Reading a minibinder's interface with YaaA, change by change

The starting design is an 89-residue minibinder that lays its second and third helices against the target, the S4 domain-containing protein YaaA from Erysipelotrichia. Nothing here is measured: every structure and outcome is a computed prediction.

Target sequence: MAEIHTEYIKLDQFLKLAGVIKTGGEAKLFIASNDVQVNGVHEDRRGRKLYPGDIVTVNGRKFSVG

Starting binder: SEKELALRAAEAGRRLVEEKGPEELEDIVDAFMDGFQEHLEGAPRAVAYRLTSYASHAVDEVIEAGLFETKEEFFEAVREKLEEIIDNQ

Folding the sequences together gives this model.
Amino acid sequence: MAEIHTEYIKLDQFLKLAGVIKTGGEAKLFIASNDVQVNGVHEDRRGRKLYPGDIVTVNGRKFSVG
Amino acid sequence: SEKELALRAAEAGRRLVEEKGPEELEDIVDAFMDGFQEHLEGAPRAVAYRLTSYASHAVDEVIEAGLFETKEEFFEAVREKLEEIIDNQ
């Protein structure tokens, strides 16, 4: 992993790509109202940077980033 | 090409911003990224992830530089940065 232009996706963008939410505007409420974790640690920031290999867990469902 | 797809997705983002008419920067970014990602719904997942990452980086860099005063300047700066990111891959 060496590259400055493609190293991360934000949590809200990832949740949209995974089909968990439909719009960026609903991300804050969704994250506040659901059990969202990154690498086993609760995350409440929509702008959390996710890197290849991170695991997002949404209400017990695991999603690999990357 | 992925570059052409990315530029069309960015145009879709611009159009959604114009359709919704948000005035605050955070809402403009949300609408732009919504339109961008919606345009990619038919693309392979790996392509959608990669292009979304490029667009998010471009938006972040444009906002950090702060060299825009209008939505049009924002869109043009994002498009230019997105092209640069893709060209450097």

On binder helix 2, the acidic E26, D30 and D34 pair with basic target residues, while M33 and Q37 rest on the target's Q13. Helix 3 sets Y49 and T52 against a hydrophobic patch around the target's L17, and S53, H57 and D60 around its Y8. Each round changes the binder and compares it with the baseline, the best design so far.

Round 1. R45, on helix 3, has no steady contact with the target. Is R45Y a good idea or a bad idea for binding?

Result: A good idea; predicted affinity rises, and R45Y enters the baseline. Y45 rests on the target's L17, while the binder's Y49 trades target F14 for I9 and V65. An aromatic ring probably covers this greasy patch better than a flexible, charged arginine.

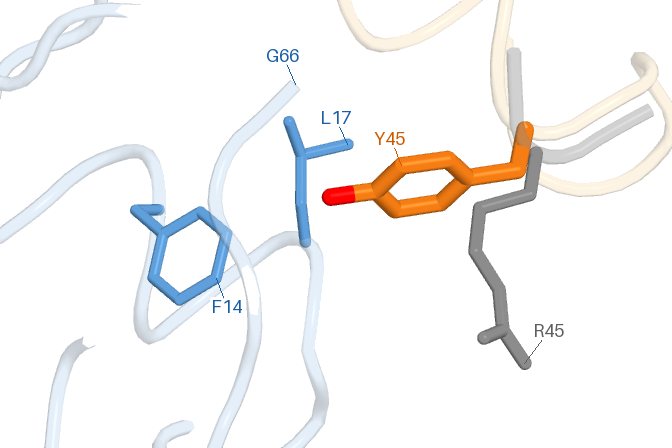
R45Y near target F14, L17 and G66, with the old side chain gray, the new one orange and target residues blue. These views use one predicted model apiece and draw its polar contacts as dashes; the text follows the consensus of the predictions, so the two can differ.

Round 2. D30, on helix 2, forms a salt bridge with the target's R46 but also lies near its like-charged D12. Is the D30R variant a stronger or weaker binder than the baseline?

Result: Far weaker, by prediction. The binder can no longer be placed with confidence. Reversing the charge likely turns attraction to R46 into repulsion.

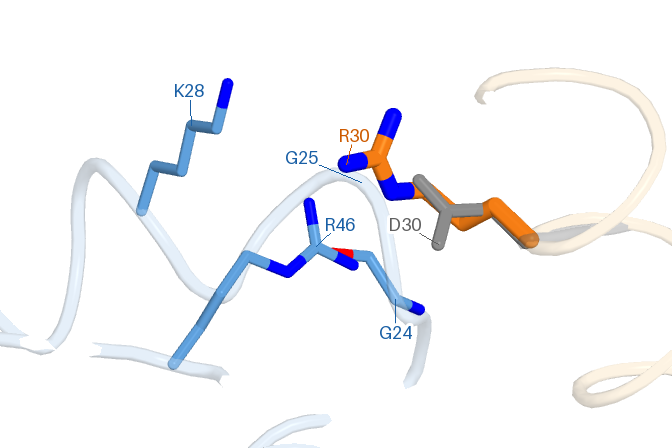
D30R laid onto the earlier pose, near target G24, G25, K28 and R46.

Round 3. D34 pairs with the target's K16, touches T23 and hydrogen-bonds to the G24 backbone. Does D34E leave binding better or worse?

Result: Worse in the model. E34 only grazes K16 and T23, and the binder's M33 comes away from target Q13. The charge is unchanged, so the extra carbon seems to spoil a close fit.

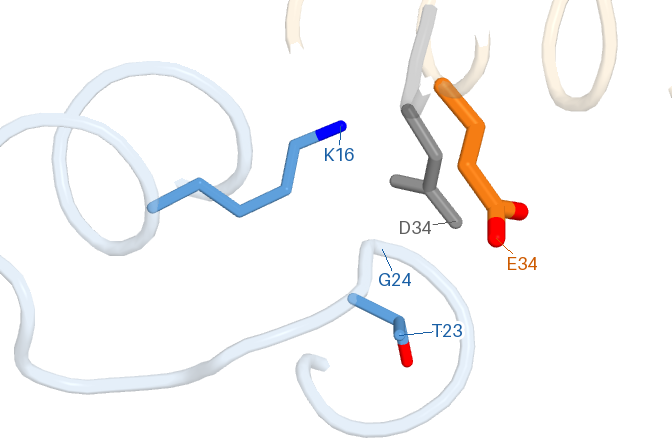
D34E beside target K16, T23 and G24.

Round 4. D30 pairs with target R46, M33 rests on target Q13, and D60 bonds to target Y8 and K10. Are D30E, M33H and D60N together a good idea or a bad one?

Result: A bad one; predicted binding drops sharply. No reliable pose emerges. Disturbing both helices at once may be too much, but the blame cannot be divided.

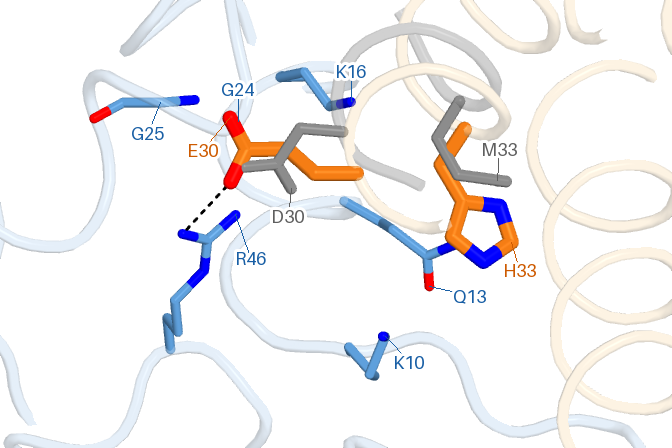
D30E and M33H among target K10, Q13, K16 and R46.

Round 5. A48, on helix 3, just brushes the target's L17. Does A48G make a stronger or weaker binder?

Result: Weaker, as computed. G48 brushes L17 too, so the contacts don't explain the drop. Glycine's flexibility may destabilize the helix.

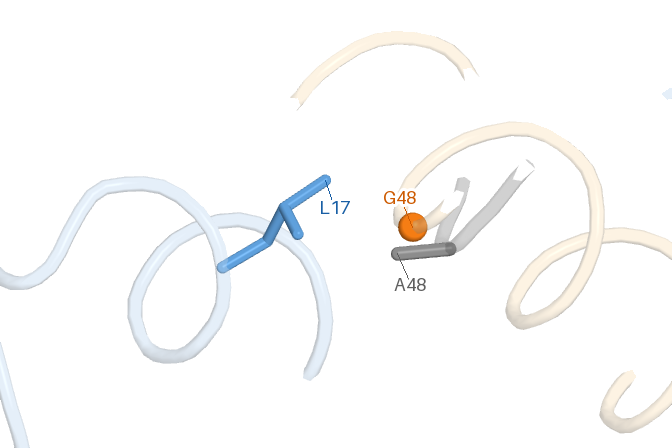
A48G beside target L17.

Round 6. E26 forms salt bridges with the target's K28 and R46, and A48 sits at the edge of its L17. Do E26F and A48W leave binding better or worse?

Result: Predicted binding is worse. F26 finds no lasting partner. W48 presses on L17, and the binder's Y45 picks up target G66, but its Y49 shifts from L17 to target E7 and its M33 loses target Q13. Crowding by tryptophan could be responsible, though neither change is tested alone.

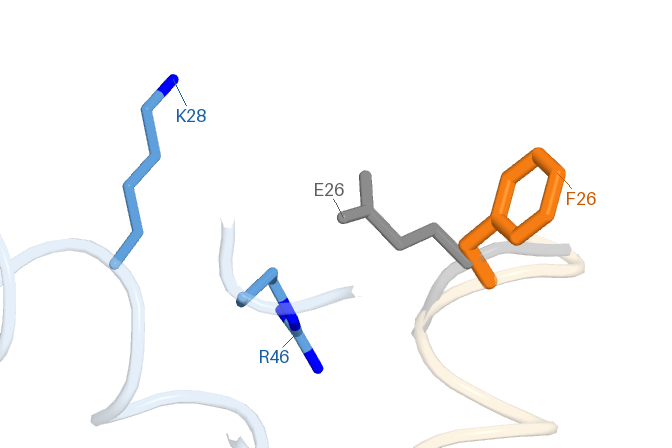
E26F beside target K28 and R46.

Round 7. D60, on helix 3, has a hydrogen bond to the target's Y8 and a salt bridge to its K10. How about D60N alone: good idea or bad?

Result: Bad; modelled binding drops. N60 hydrogen-bonds to both partners but is neutral, which suggests that the charge facing K10 matters.

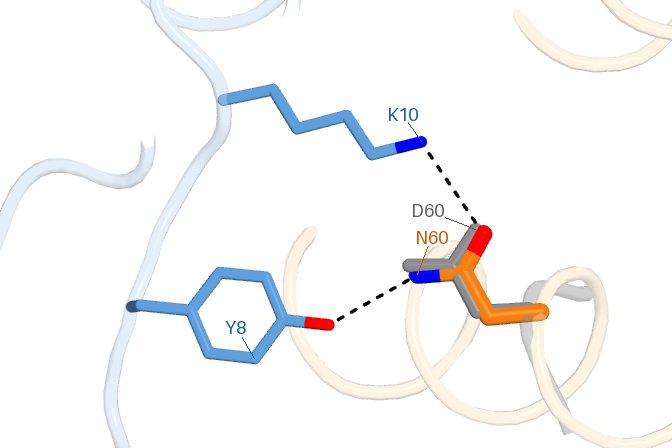
D60N beside target Y8 and K10.

Round 8. Y54, on helix 3, skims the target's E7. Is the Y54N variant stronger or weaker?

Result: Neither; it is predicted to be about on par, and the baseline stays. N54 makes no consistent contact, and there is apparently little to lose here.

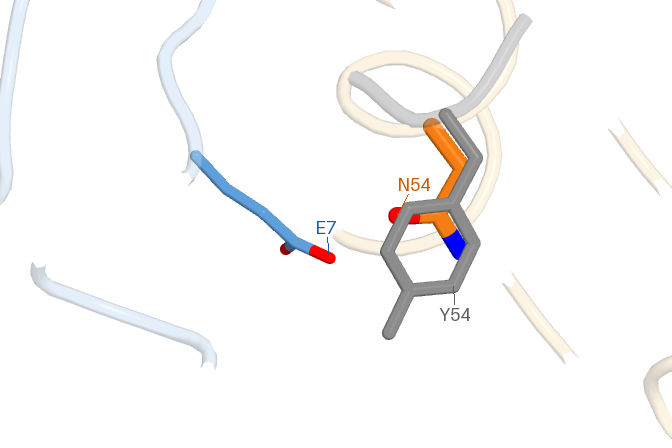
Y54N beside target E7.

Round 9. D30 pairs with target R46, while A48 and S56 on helix 3 lightly touch target L17 and K10, respectively. Is binding better or worse with D30E, A48I and S56Q?

Result: Worse, the prediction says. E30 keeps R46, I48 leans on L17, and Q56 lies against target Y8 and K10 while hydrogen-bonding to Q13. However, the binder's E26 loses R46 and its M33 loses Q13. The larger side chains may gain their contacts by nudging helix 2 out of place.

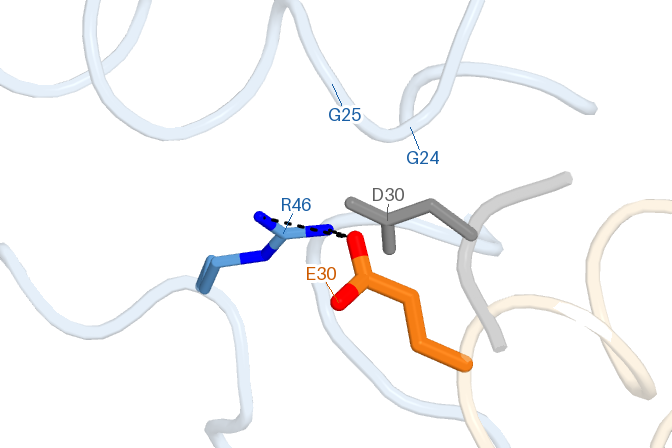
D30E near target G24, G25 and R46.

Round 10. D34 engages target K16, T23 and G24, S53 hydrogen-bonds to the target's Y8 backbone, and S56 grazes its K10. Are D34Y, S53N and S56Q a good idea or a bad idea?

Result: A bad idea; computed binding falls steeply, leaving no trustworthy pose. A bulky ring at 34 is a plausible suspect, since even glutamate fares poorly there, but this round doesn't isolate it.

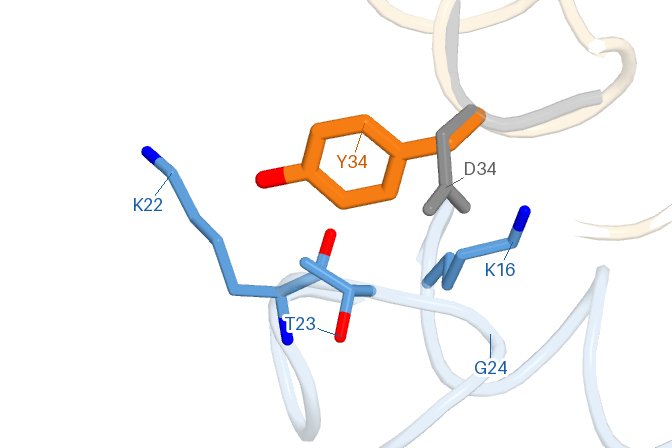
D34Y laid onto the earlier pose, near target K16, K22, T23 and G24.

Round 11. Neither E38 on helix 2 nor N88 on helix 4 keeps in contact with the target. Do E38D and N88V make a stronger or weaker binder?

Result: Stronger in the model, and both carry forward. D38 forms a salt bridge with target K16, which also swaps a hydrogen bond with the binder's Q37 for one with the D34 backbone. The binder's H57 reaches target T6, while V88 has no steady partner. The shorter acid may suit K16 better, though either change could contribute.

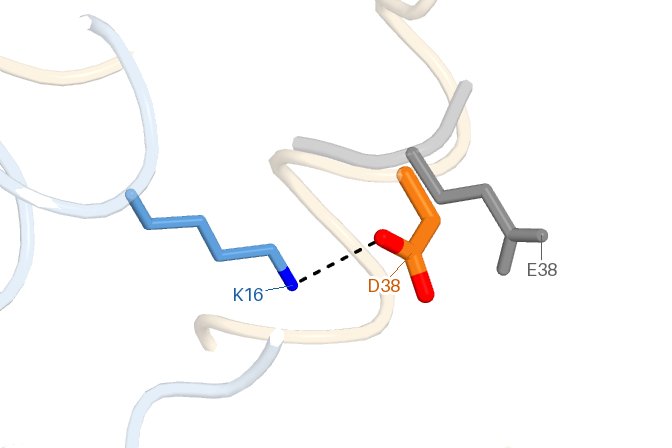
E38D beside target K16.

Round 12. Q37 lies on target Q13 and K16 and bonds to the Q13 backbone. Y49 covers target I9, L17, V65 and G66, and T52 meets I9 and Q13. Do Q37I, Y49H and T52Y leave binding better or worse?

Result: Far worse, by prediction, with no dependable placement. Together they probably disrupt the packing at the center of the interface.

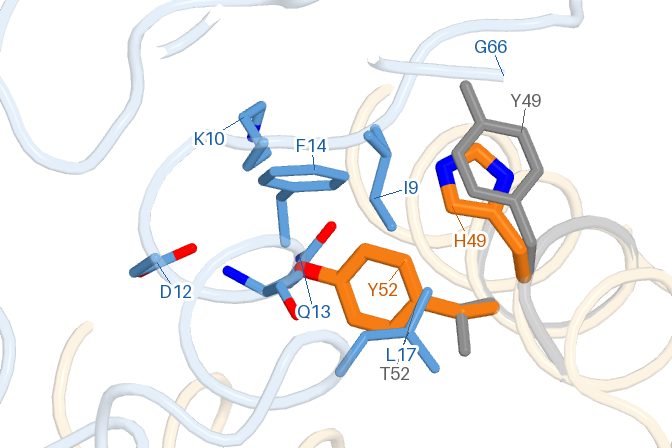
Y49H and T52Y laid onto the earlier pose, near target I9, Q13, F14, L17 and G66.

Round 13. In the current baseline, S56 hydrogen-bonds to the target's Q13. Is S56A a good idea or a bad one?

Result: A good one; expected affinity rises, and the change is kept. A56 only brushes target Y8 and Q13, and the binder's H57 loses target T6, so contacts don't account for the gain. Alanine favors helices and is easier to bury than serine, which may outweigh the lost bond.

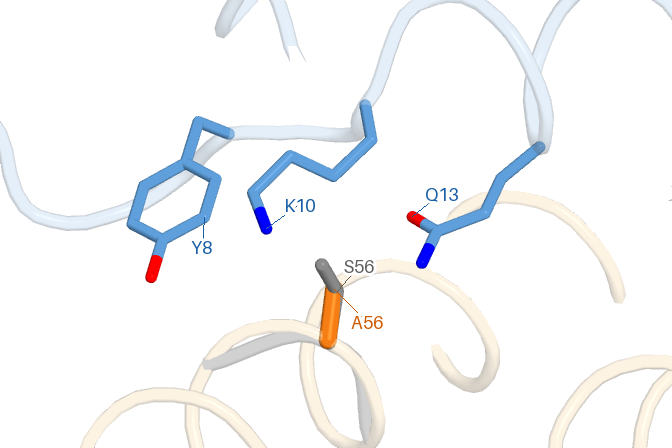
S56A near target Y8, K10 and Q13.

Round 14. D34 holds target K16 through both its charge and its backbone, and still meets T23 and G24. Is the D34Q variant stronger or weaker?

Result: Weaker, as modelled. Q34 touches K16 and T23 and keeps the G24 hydrogen bond, but both polar links to K16 go. Taken with D34E, this suggests that aspartate's short reach matters, and not just its charge.

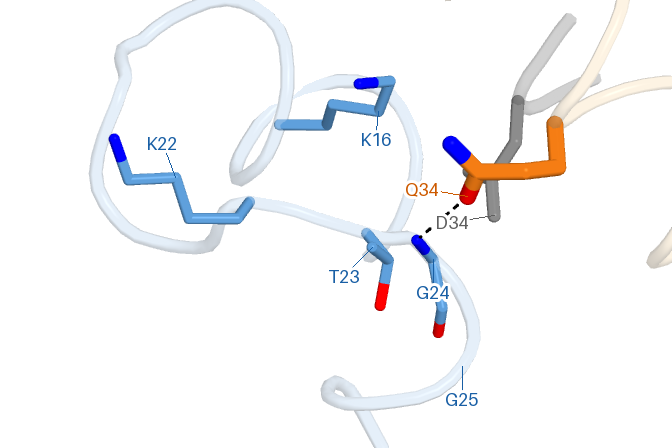
D34Q near target K16, T23 and G24.

Round 15. F75, on helix 4, makes no regular contact with the target. Does F75V leave binding better or worse?

Result: Predicted binding is better, and F75V joins the baseline. V75 is also off the interface, and the binder's T52 loses target Q13, so the contacts offer no explanation. The binder's own helices may settle differently.

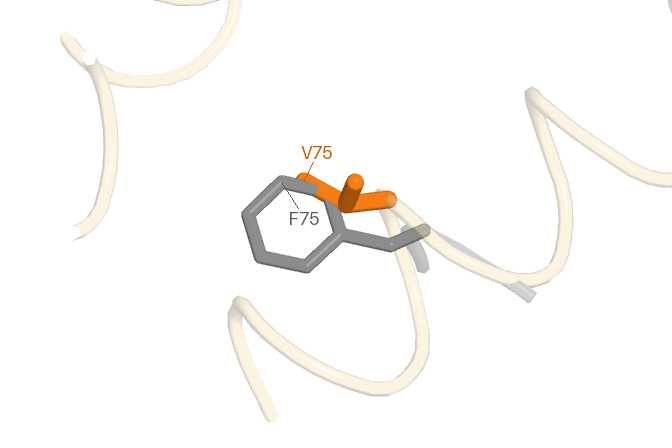
F75V, with no target residue close enough to draw.

Round 16. E26 pairs with target K28 and R46, while Q37 and S53 hydrogen-bond to the target's backbone at Q13 and Y8, respectively. E26P, Q37M and S53V: good idea or bad?

Result: Good; computed affinity rises, and all three are kept. Those polar links disappear, and P26 has no stable contact. M37 spreads over target Q13, K16 and L17, and V53 rests on target E7. The binder's D34 now lies against K16 without a salt bridge. Added nonpolar packing may repay the losses, but no single change can claim the credit.

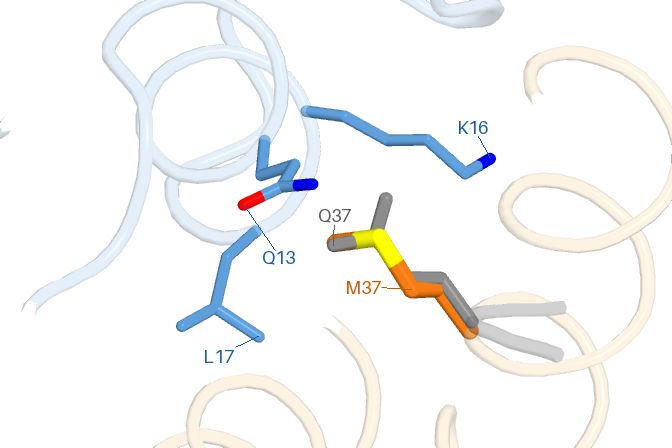
Q37M beside target Q13, K16 and L17.

Round 17. K81, on helix 4, has no lasting target partner. Does K81V make a stronger or weaker binder?

Result: Neither; the prediction is about level, and the change is dropped. V81 grazes the target's A2 while the binder's V88 loses the contact it now has there, perhaps an even trade.

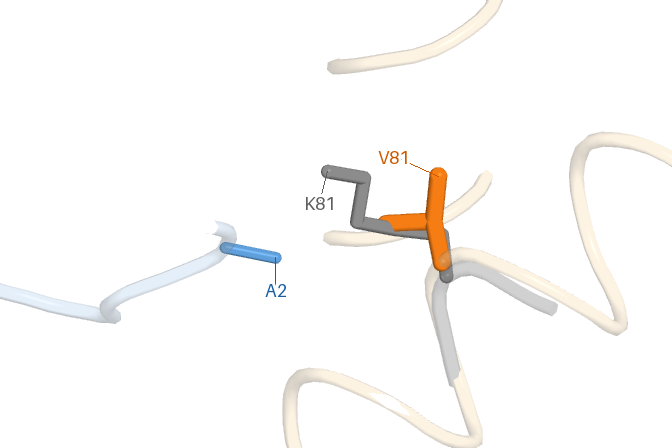
K81V beside target A2.

Round 18. D30 pairs with target R46, Y49 covers target I9, L17, V65 and G66, and E84 on helix 4 skims target A2. Is binding better or worse with D30K, Y49F and E84D?

Result: Far worse in the model, and the binder sits differently. K30 lands on target A18, D84 has no steady contact, and F49 leaves L17 to lie among target T6 through I9, P52, V65 and G66. As with D30R, a positive charge facing R46 is a likely cause, though the other changes may contribute.

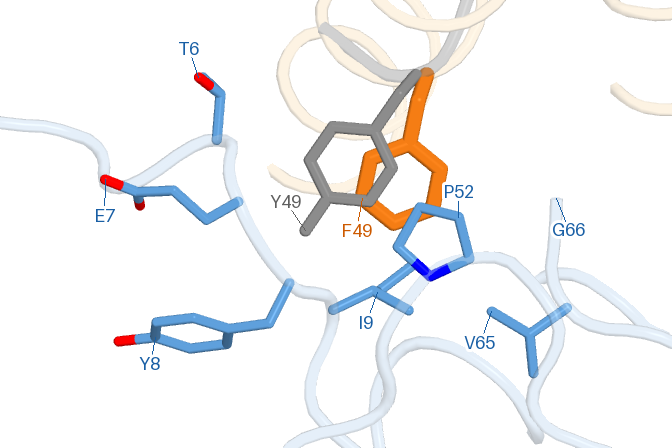
Y49F with the old binder laid onto the new pose, near target T6 through I9, P52, V65 and G66.

Round 19. T52, on helix 3, rests on the target's I9. Is T52I a good idea or a bad idea?

Result: Neither, really. Predicted binding holds steady, and the baseline keeps T52. I52 reaches target L17 as well as I9, but other binder residues already cover L17, so the contact may add little.

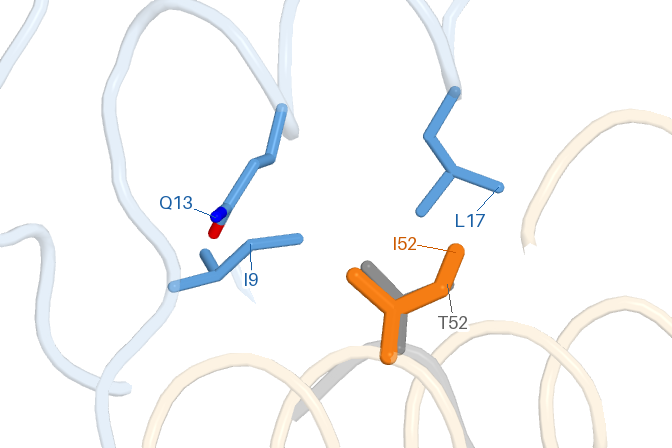
T52I near target I9, Q13 and L17.

The best design of the series carries E26P, Q37M, E38D, R45Y, S53V, S56A, F75V and N88V. It ranks far above the start in predicted binding, with a confidently modelled interface.

Final binder: SEKELALRAAEAGRRLVEEKGPEELPDIVDAFMDGFMDHLEGAPYAVAYRLTVYAAHAVDEVIEAGLFETKEEFVEAVREKLEEIIDVQ

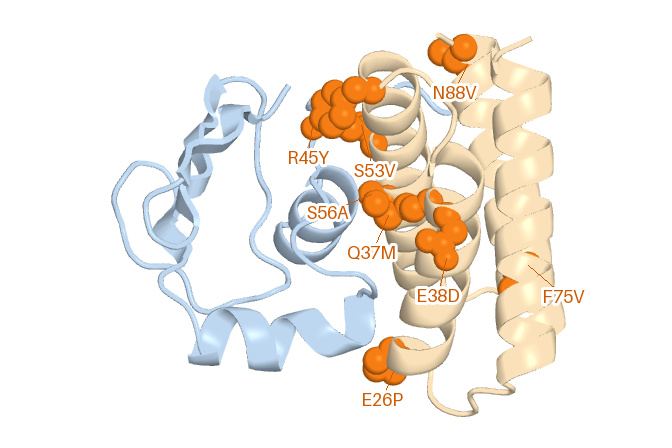
The whole final complex, with the target pale blue, the binder pale orange and side chains that differ from the start as orange spheres.

The predictions favor a binder with a hydrophobic center flanked by short acids. In the center, M37, Y45, Y49 and T52 cover the target's patch of I9, L17 and V65, with M33 on its neighboring Q13. Tyrosine at 45 has the most direct support, since it helps on its own. Farther along, the binder's V53, Y54 and H57 meet the target's stretch from I4 to Y8, and its I85 and V88 add nonpolar contacts near the target's N-terminus.

Around that center, the predictions favor aspartate at four binder positions: 30 facing the target's R46, 34 against its G24 backbone, 38 facing its K16, and 60 by its Y8 and K10. Length appears to matter at 34, and charge at 60. The salt bridges at 26 can be given up, at least alongside other changes. Alanine at 56 and valine at 75 are also preferred, for reasons the contacts don't reveal.

What the predictions discourage is a positive charge at 30, a longer side chain at 34, a neutral amide at 60 and glycine at 48. Larger residues at 48 appear only in losing combinations, so they deserve caution even though they add contact with the target.